A minibinder for a Nostocales carrier domain-containing protein

The target was a carrier domain-containing protein from Nostocales, possibly a single domain of the full protein.

Target sequence: MPNRQEILEILGEAMEINSADITEETALKNLGDAWDSVAILSVISIIDSYAQKSIPVNAIVESKTIKDLIDLVYKNDNQVISYQ

The site was mostly helical. On the target, the stretch from Ser37 to Tyr50 mixed hydrophobic side chains with serines and the acidic Asp48. It was flanked by Ile10, Glu13, Ala14 and Glu16, and by Ser54 and Val57. The binder, a 71-residue miniprotein, met this surface with its first and third helices.

Starting binder sequence: SLRFIRYTIYALKKAFRMPTNDPEEIFQLLIKFAKEKRAEEEDIEDEDFSDEELAFLRRLAETVVEVKALK

Co-folded model of the target and the binder:
């Protein structure tokens, strides 16, 4: 299981953003064109890999920050997990 | 694994640009592109992905169709 920093770095790679330029508090809307359909697909693939189920596209679209995306990764595939 | 996820992201970027909405065709493209990236980085022989990896790529192919439909 990757840690949160590793997931952040993978997300940056997918969106072609230097991970030093983003934090969990970074708002997705501030990423501009980097937050596109391909970025959404990349995030879904990351979350599906660790959650081992399909995350609804709406859950990704409704996310506001990098933290929201990372939080989805730690969701239990057999049940919803509260992470905090 | 993190390596598999990176191969998948590469494959998604290429497959999304292809002019197809057929999930089976997209699935085969995802396999093809992920294998290309794996061969480039790991220098391993052309081996099949595991059943779990293939199931994952098949789910992603369906998701590609769904996201294309949103646009």

All structures and effects on binding were computed, not measured. Each candidate carried substitutions in the binder and was compared with the working design, the best one up to that point.

1. Leu60→Gln, in the third helix, made predicted binding far stronger. Leucine had rested against target Ser45. Glutamine preserved that contact and added a hydrogen bond to target Asp48, while binder Thr63 gained packing against target Leu41. An amide probably suited the neighboring hydroxyl and carboxylate better than a hydrocarbon did. This candidate became the working design.

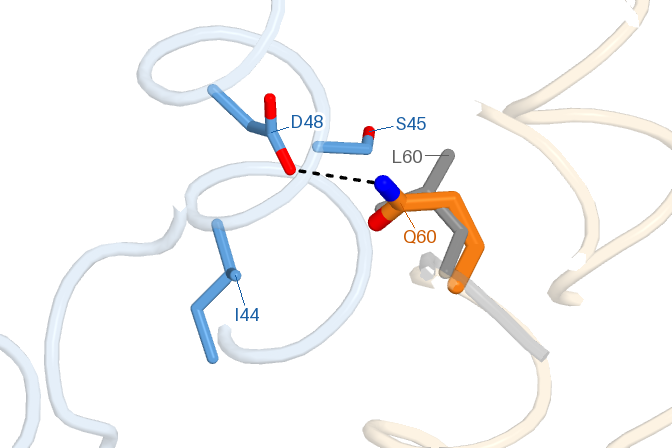
Leu60→Gln, with the old side chain in gray, the new one in orange, and target Ile44, Ser45 and Asp48 in blue. The close-ups each come from a single predicted structure, whose polar contacts are dashed; the description keeps to bonds found in a majority of the models.

2. Ile5→Leu, Thr63→Ala and Lys71→Asn together were superior by the score. In the first helix, residue 5 shifted from target Ser49 and Tyr50 to Ser45, Ile46 and Ser49. Binder Ala63 still met target Ile44 but no longer reached Leu41. At the binder's C-terminus, asparagine formed a hydrogen bond to target Ser37, where lysine had lacked a lasting partner. The gain could not be assigned to any one substitution, and all three were carried forward.

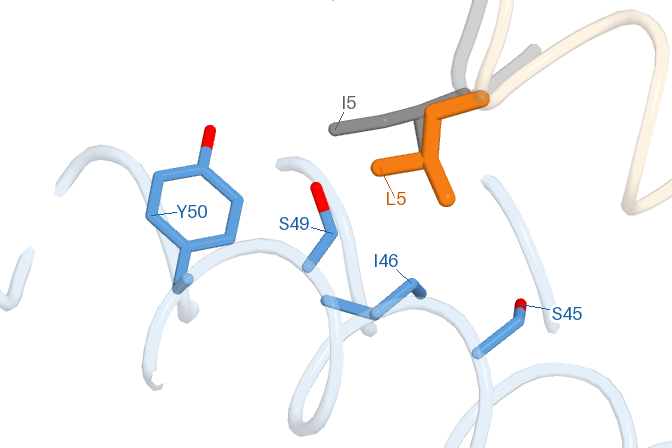
Ile5→Leu beside target Ser45, Ile46, Ser49 and Tyr50.

3. With Arg6→Leu and Arg17→Glu, both in the first helix, predicted binding was weaker. Binder Arg6 had formed a salt bridge with target Glu13, which leucine only grazed, and binder Arg59 lost its hydrogen bond to target Ser54. Residue 17 had no persistent contact in either form. Removing positive charge near an acidic surface was a plausible cause, and the pair was discarded.

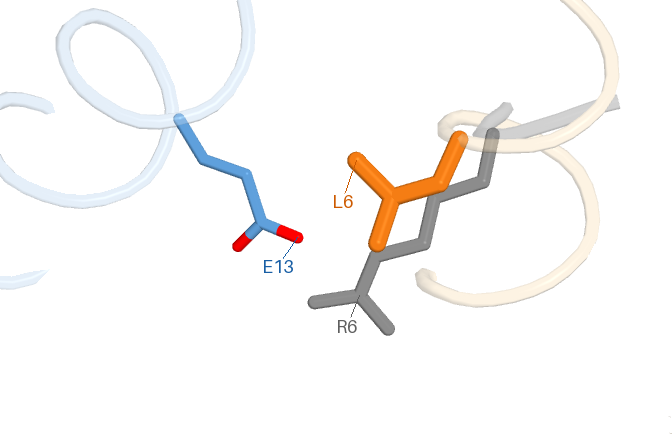
Arg6→Leu beside target Glu13.

4. The candidate bearing Leu2→Val, Gln60→Ser and Asn71→Ser was inferior by the score. Valine maintained the packing against target Ile10, but the serines appeared too short to replace the amides: the hydrogen bonds to target Asp48 and Ser37 both disappeared. So did the bond from binder Arg59 to target Ser54. The working design stood.

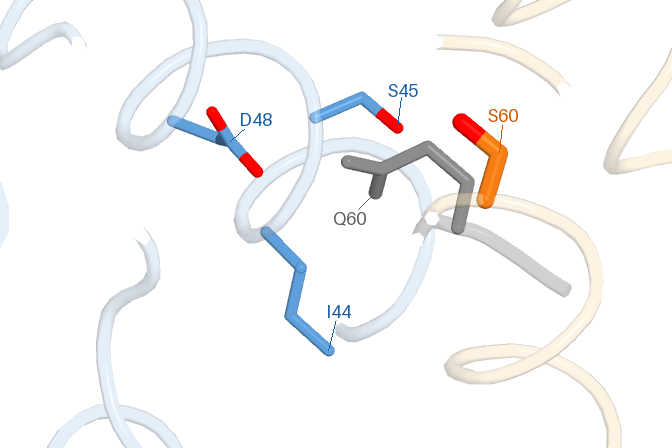
Gln60→Ser with target Ile44, Ser45 and Asp48.

5. Leu2→Phe, Leu5→Thr and Phe56→Thr weakened predicted binding and were not retained. Binder Phe2 reached target Glu13 as well as Ile10, and binder Thr5 touched target Ile46 and hydrogen-bonded to Ser49. In the third helix, however, the ring at position 56 had covered target Ser45, Asp48 and Ser49, whereas threonine scarcely reached Asp48. The lost packing may have outweighed the new contacts.

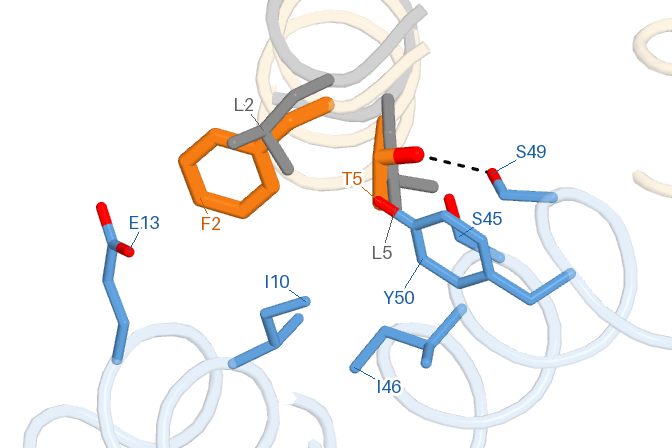
Leu5→Thr and Leu2→Phe with target Ile10, Glu13, Ile46 and Ser49.

6. Gln28→Glu left predicted binding essentially unchanged. Neither side chain at this second-helix position engaged the target, which probably explained why the added charge mattered little. Glutamine was kept.

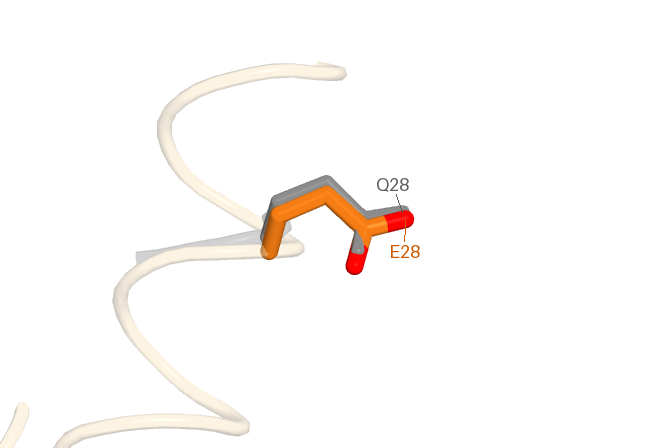
Gln28→Glu, with no target residue near enough to be drawn.

7. Ala63→Leu, in the third helix, proved inferior by the score. Both residues lay against target Ile44, so the extra bulk found no additional partner. Elsewhere, binder Ile9 gained contact with target Ala14 and binder Gln60 bonded to target Ser45, but the hydrogen bond to target Ser54 was lost. Leucine may have altered how the helix was seated, and alanine stayed.

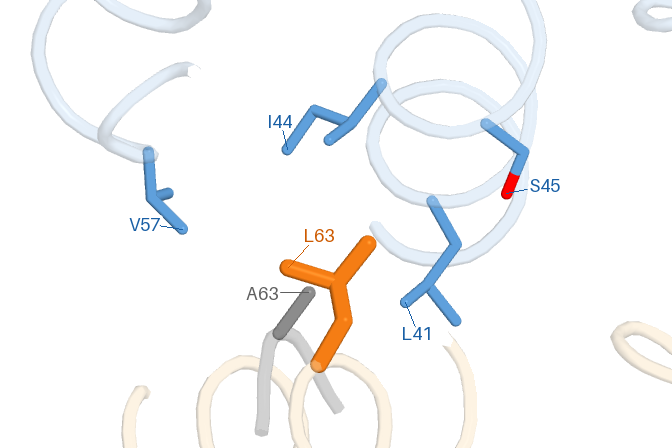
Ala63→Leu among target Leu41, Ile44, Ser45 and Val57.

8. Predicted binding was far weaker after Ile9→Ser, Phe16→Asn and Phe56→Ser. Binder residue 9 gave up its packing against target Ser42 and Ile46. Residue 16, which had spanned target Ser37, Val38 and Leu41, held only Leu41, and residue 56 traded its broad contact for a hydrogen bond to target Asp48. The salt bridge to target Glu13 and a hydrogen bond to the backbone of target Ala14 also vanished. Stripping large hydrophobic groups from both helices probably loosened the whole interface. The set was rejected.

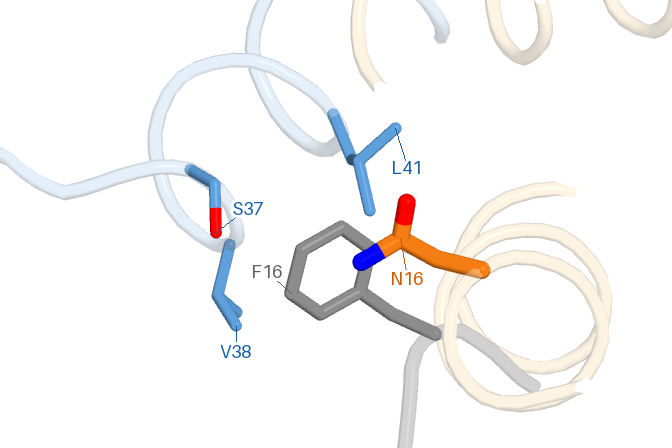
Phe16→Asn with target Ser37, Val38 and Leu41.

9. Thr8→Arg, Leu12→Ile and Lys13→Arg, all in the first helix, gave a candidate that was inferior by the score. Residues 8 and 12, previously marginal, gained a hydrogen bond to target Ser49 and packing against target Leu41, respectively. Arginine at 13 preserved lysine's links to target Ala14, Glu16 and Val38. Yet binder Leu5, Ile9 and Phe56 lost their respective contacts with target Ser49, Ile46 and Ser45. The new interactions seemed to come at the expense of established packing, and none of the substitutions was kept.

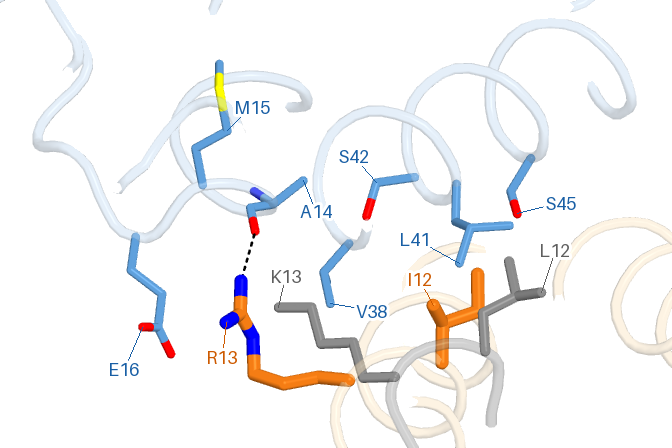
Lys13→Arg and Leu12→Ile with target Ala14, Glu16, Val38 and Leu41.

10. Leu5→Tyr was far inferior by the score. Leucine had fitted against target Ser45, Ile46 and Ser49, whereas tyrosine met target Ile10 and Ile46. Binder Ile9 lost its hold on target Ile46, and the hydrogen bonds to target Ala14 and Ser54 broke. Such scattered losses suggested that the ring was too large for its place. Leucine remained.

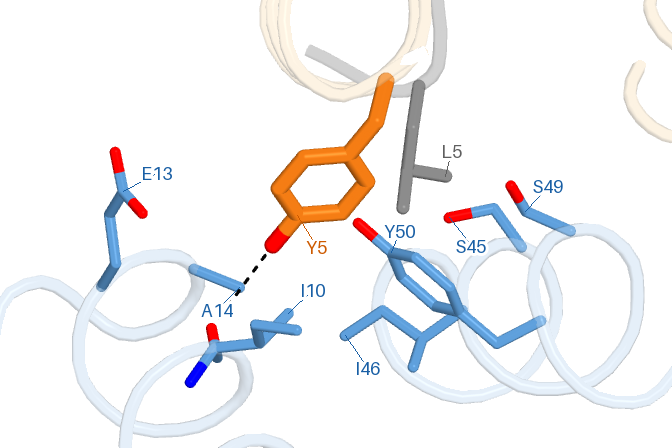
Leu5→Tyr with target Ile10, Ser45, Ile46 and Ser49.

11. On its own, Ile9→Ser weakened predicted binding. A hydrogen bond to target Ser42 replaced packing against Ser42 and Ile46. Nearby in the first helix, Leu5 parted from target Ser45 and Ile46, and Arg6 from target Glu13. Isoleucine, which was retained, apparently supported its neighbors' contacts in a way that a small polar group could not.

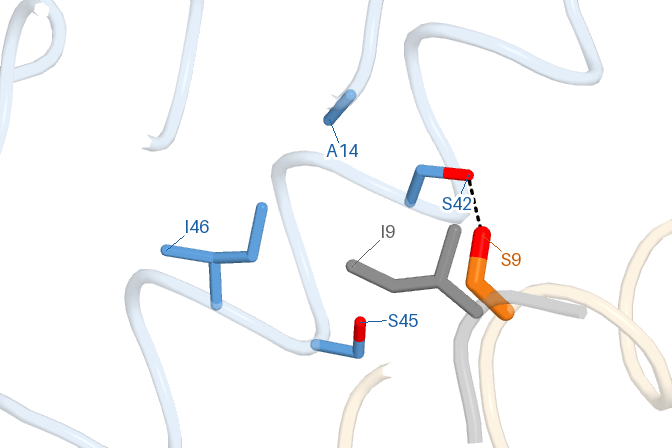
Ile9→Ser with target Ala14, Ser42, Ser45 and Ile46.

12. Phe33→Tyr was about level with the working design by the score. This second-helix residue made no sustained contact with the target, with or without the hydroxyl, and the substitution was not adopted.

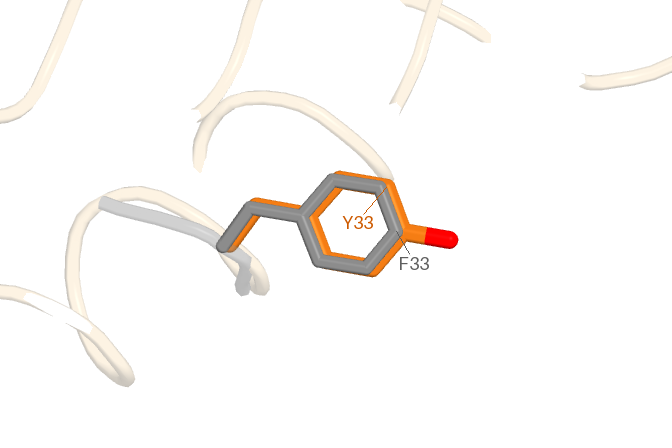
Phe33→Tyr, with no target residue close enough to appear.

13. Combining Phe16→Ile with Leu70→Trp led to weaker predicted binding. Isoleucine held target Ser37 and Leu41 but missed Val38. Near the end of the third helix, tryptophan lay against target Val57 and Asn58, where leucine had only brushed Val57 and Val61. The hydrogen bond to target Ser54 was lost. Either reduced coverage at 16 or added bulk at 70 could have been responsible, and both substitutions were dropped.

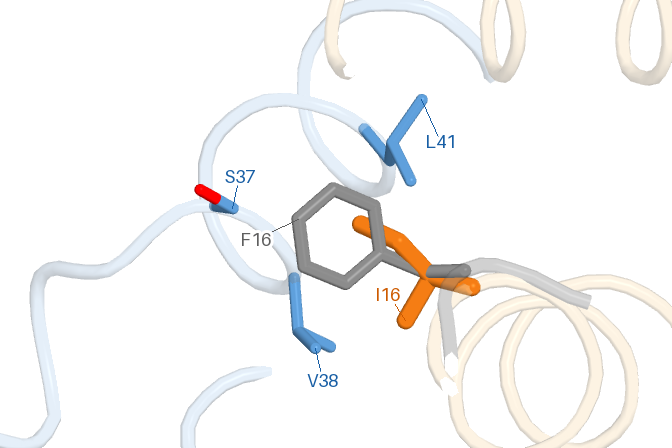
Phe16→Ile with target Ser37, Val38 and Leu41.

14. Combining Phe16→Tyr with Asp43→Gly made predicted binding stronger. Tyrosine preserved the ring's packing across target Ser37, Val38 and Leu41 and added a hydrogen bond to Ser37. Binder residue 43, in a loop, had no stable target contact before or after. The new bond offered the more visible explanation, although an effect of glycine on the loop could not be excluded. Both entered the working design.

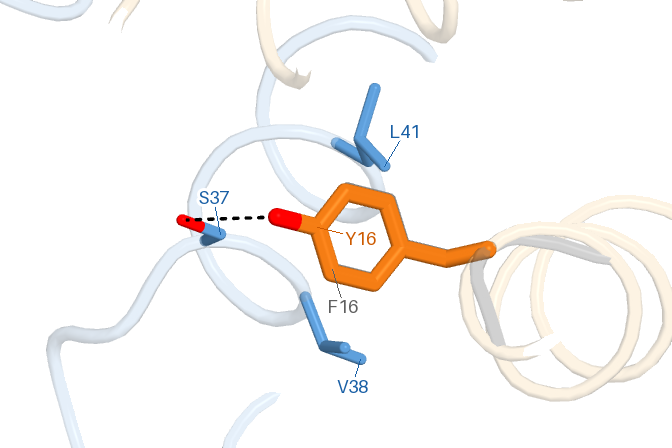
Phe16→Tyr with target Ser37, Val38 and Leu41.

15. Lys13→Arg, Met18→Glu and Ala63→Val were jointly inferior by the score. Arginine kept the contacts with target Ala14 and Val38 but this time lacked the salt bridge to target Glu16. Valine reached target Val57 in addition to Ile44, and binder loop residue 18 remained unengaged. The missing charge pair or the larger residue at 63 may have contributed. The candidate was set aside.

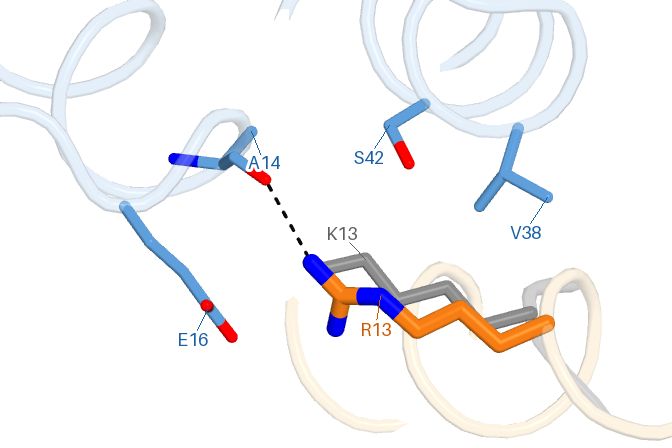
Lys13→Arg with target Ala14, Glu16, Val38 and Ser42.

16. With Phe56→Trp, predicted binding was far weaker. Tryptophan covered target Ser45, Asp48 and Ser49 as phenylalanine had. Farther along the third helix, however, binder Gln60 lost its hydrogen bond to target Asp48, and binder Ala63 its contact with target Ile44. The larger ring probably displaced the helix, and phenylalanine was kept.

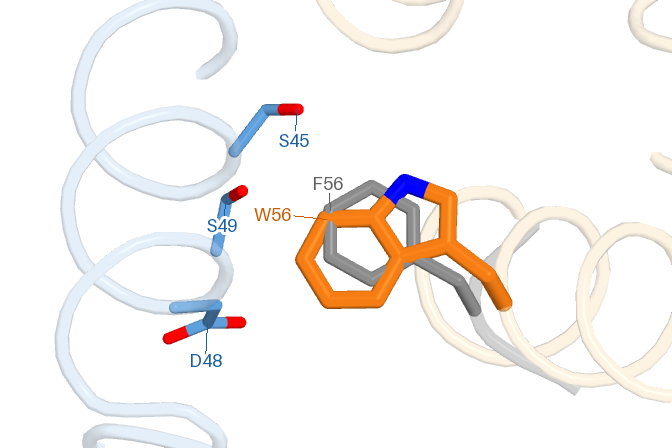
Phe56→Trp with target Ser45, Asp48 and Ser49.

Candidate 14 was the best overall, carrying Ile5→Leu, Phe16→Tyr, Asp43→Gly, Leu60→Gln, Thr63→Ala and Lys71→Asn. It was far superior to the starting design by the score, and its interface was predicted with confidence.

Final binder sequence: SLRFLRYTIYALKKAYRMPTNDPEEIFQLLIKFAKEKRAEEEGIEDEDFSDEELAFLRRQAEAVVEVKALN

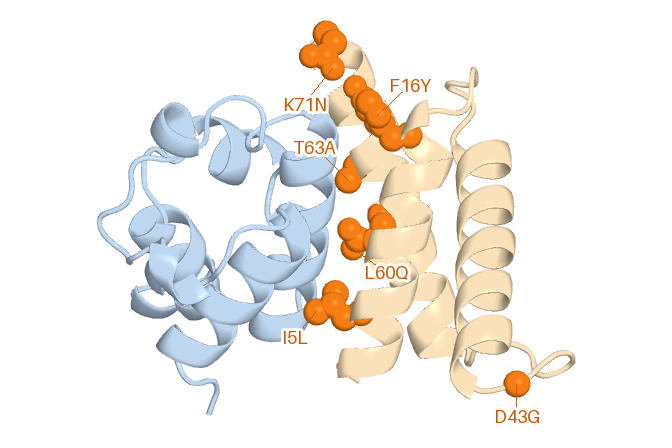
The whole final complex, with the target in pale blue, the binder in pale orange, and side chains that differ from the start as orange spheres.

Against this target, the predictions favored closely sized packing residues on the binder: leucine at 5 and isoleucine at 9 around target Ile46, phenylalanine at 56 over target Ser45, Asp48 and Ser49, and small alanine at 63 against target Ile44. At 16 they favored an aromatic ring across target Val38 and Leu41, with tyrosine also able to bond to target Ser37.

Among the binder's polar residues, Gln60 opposite target Asp48 had the clearest support. Arg6 and Lys13, paired with target Glu13 and Glu16, and Asn71, bonded to target Ser37, were supported only by grouped substitutions. The predictions argued against tyrosine at 5, tryptophan at 56, leucine at 63, and small polar replacements for the packing residues. New hydrogen bonds tended to accompany stronger predicted binding when the surrounding packing survived.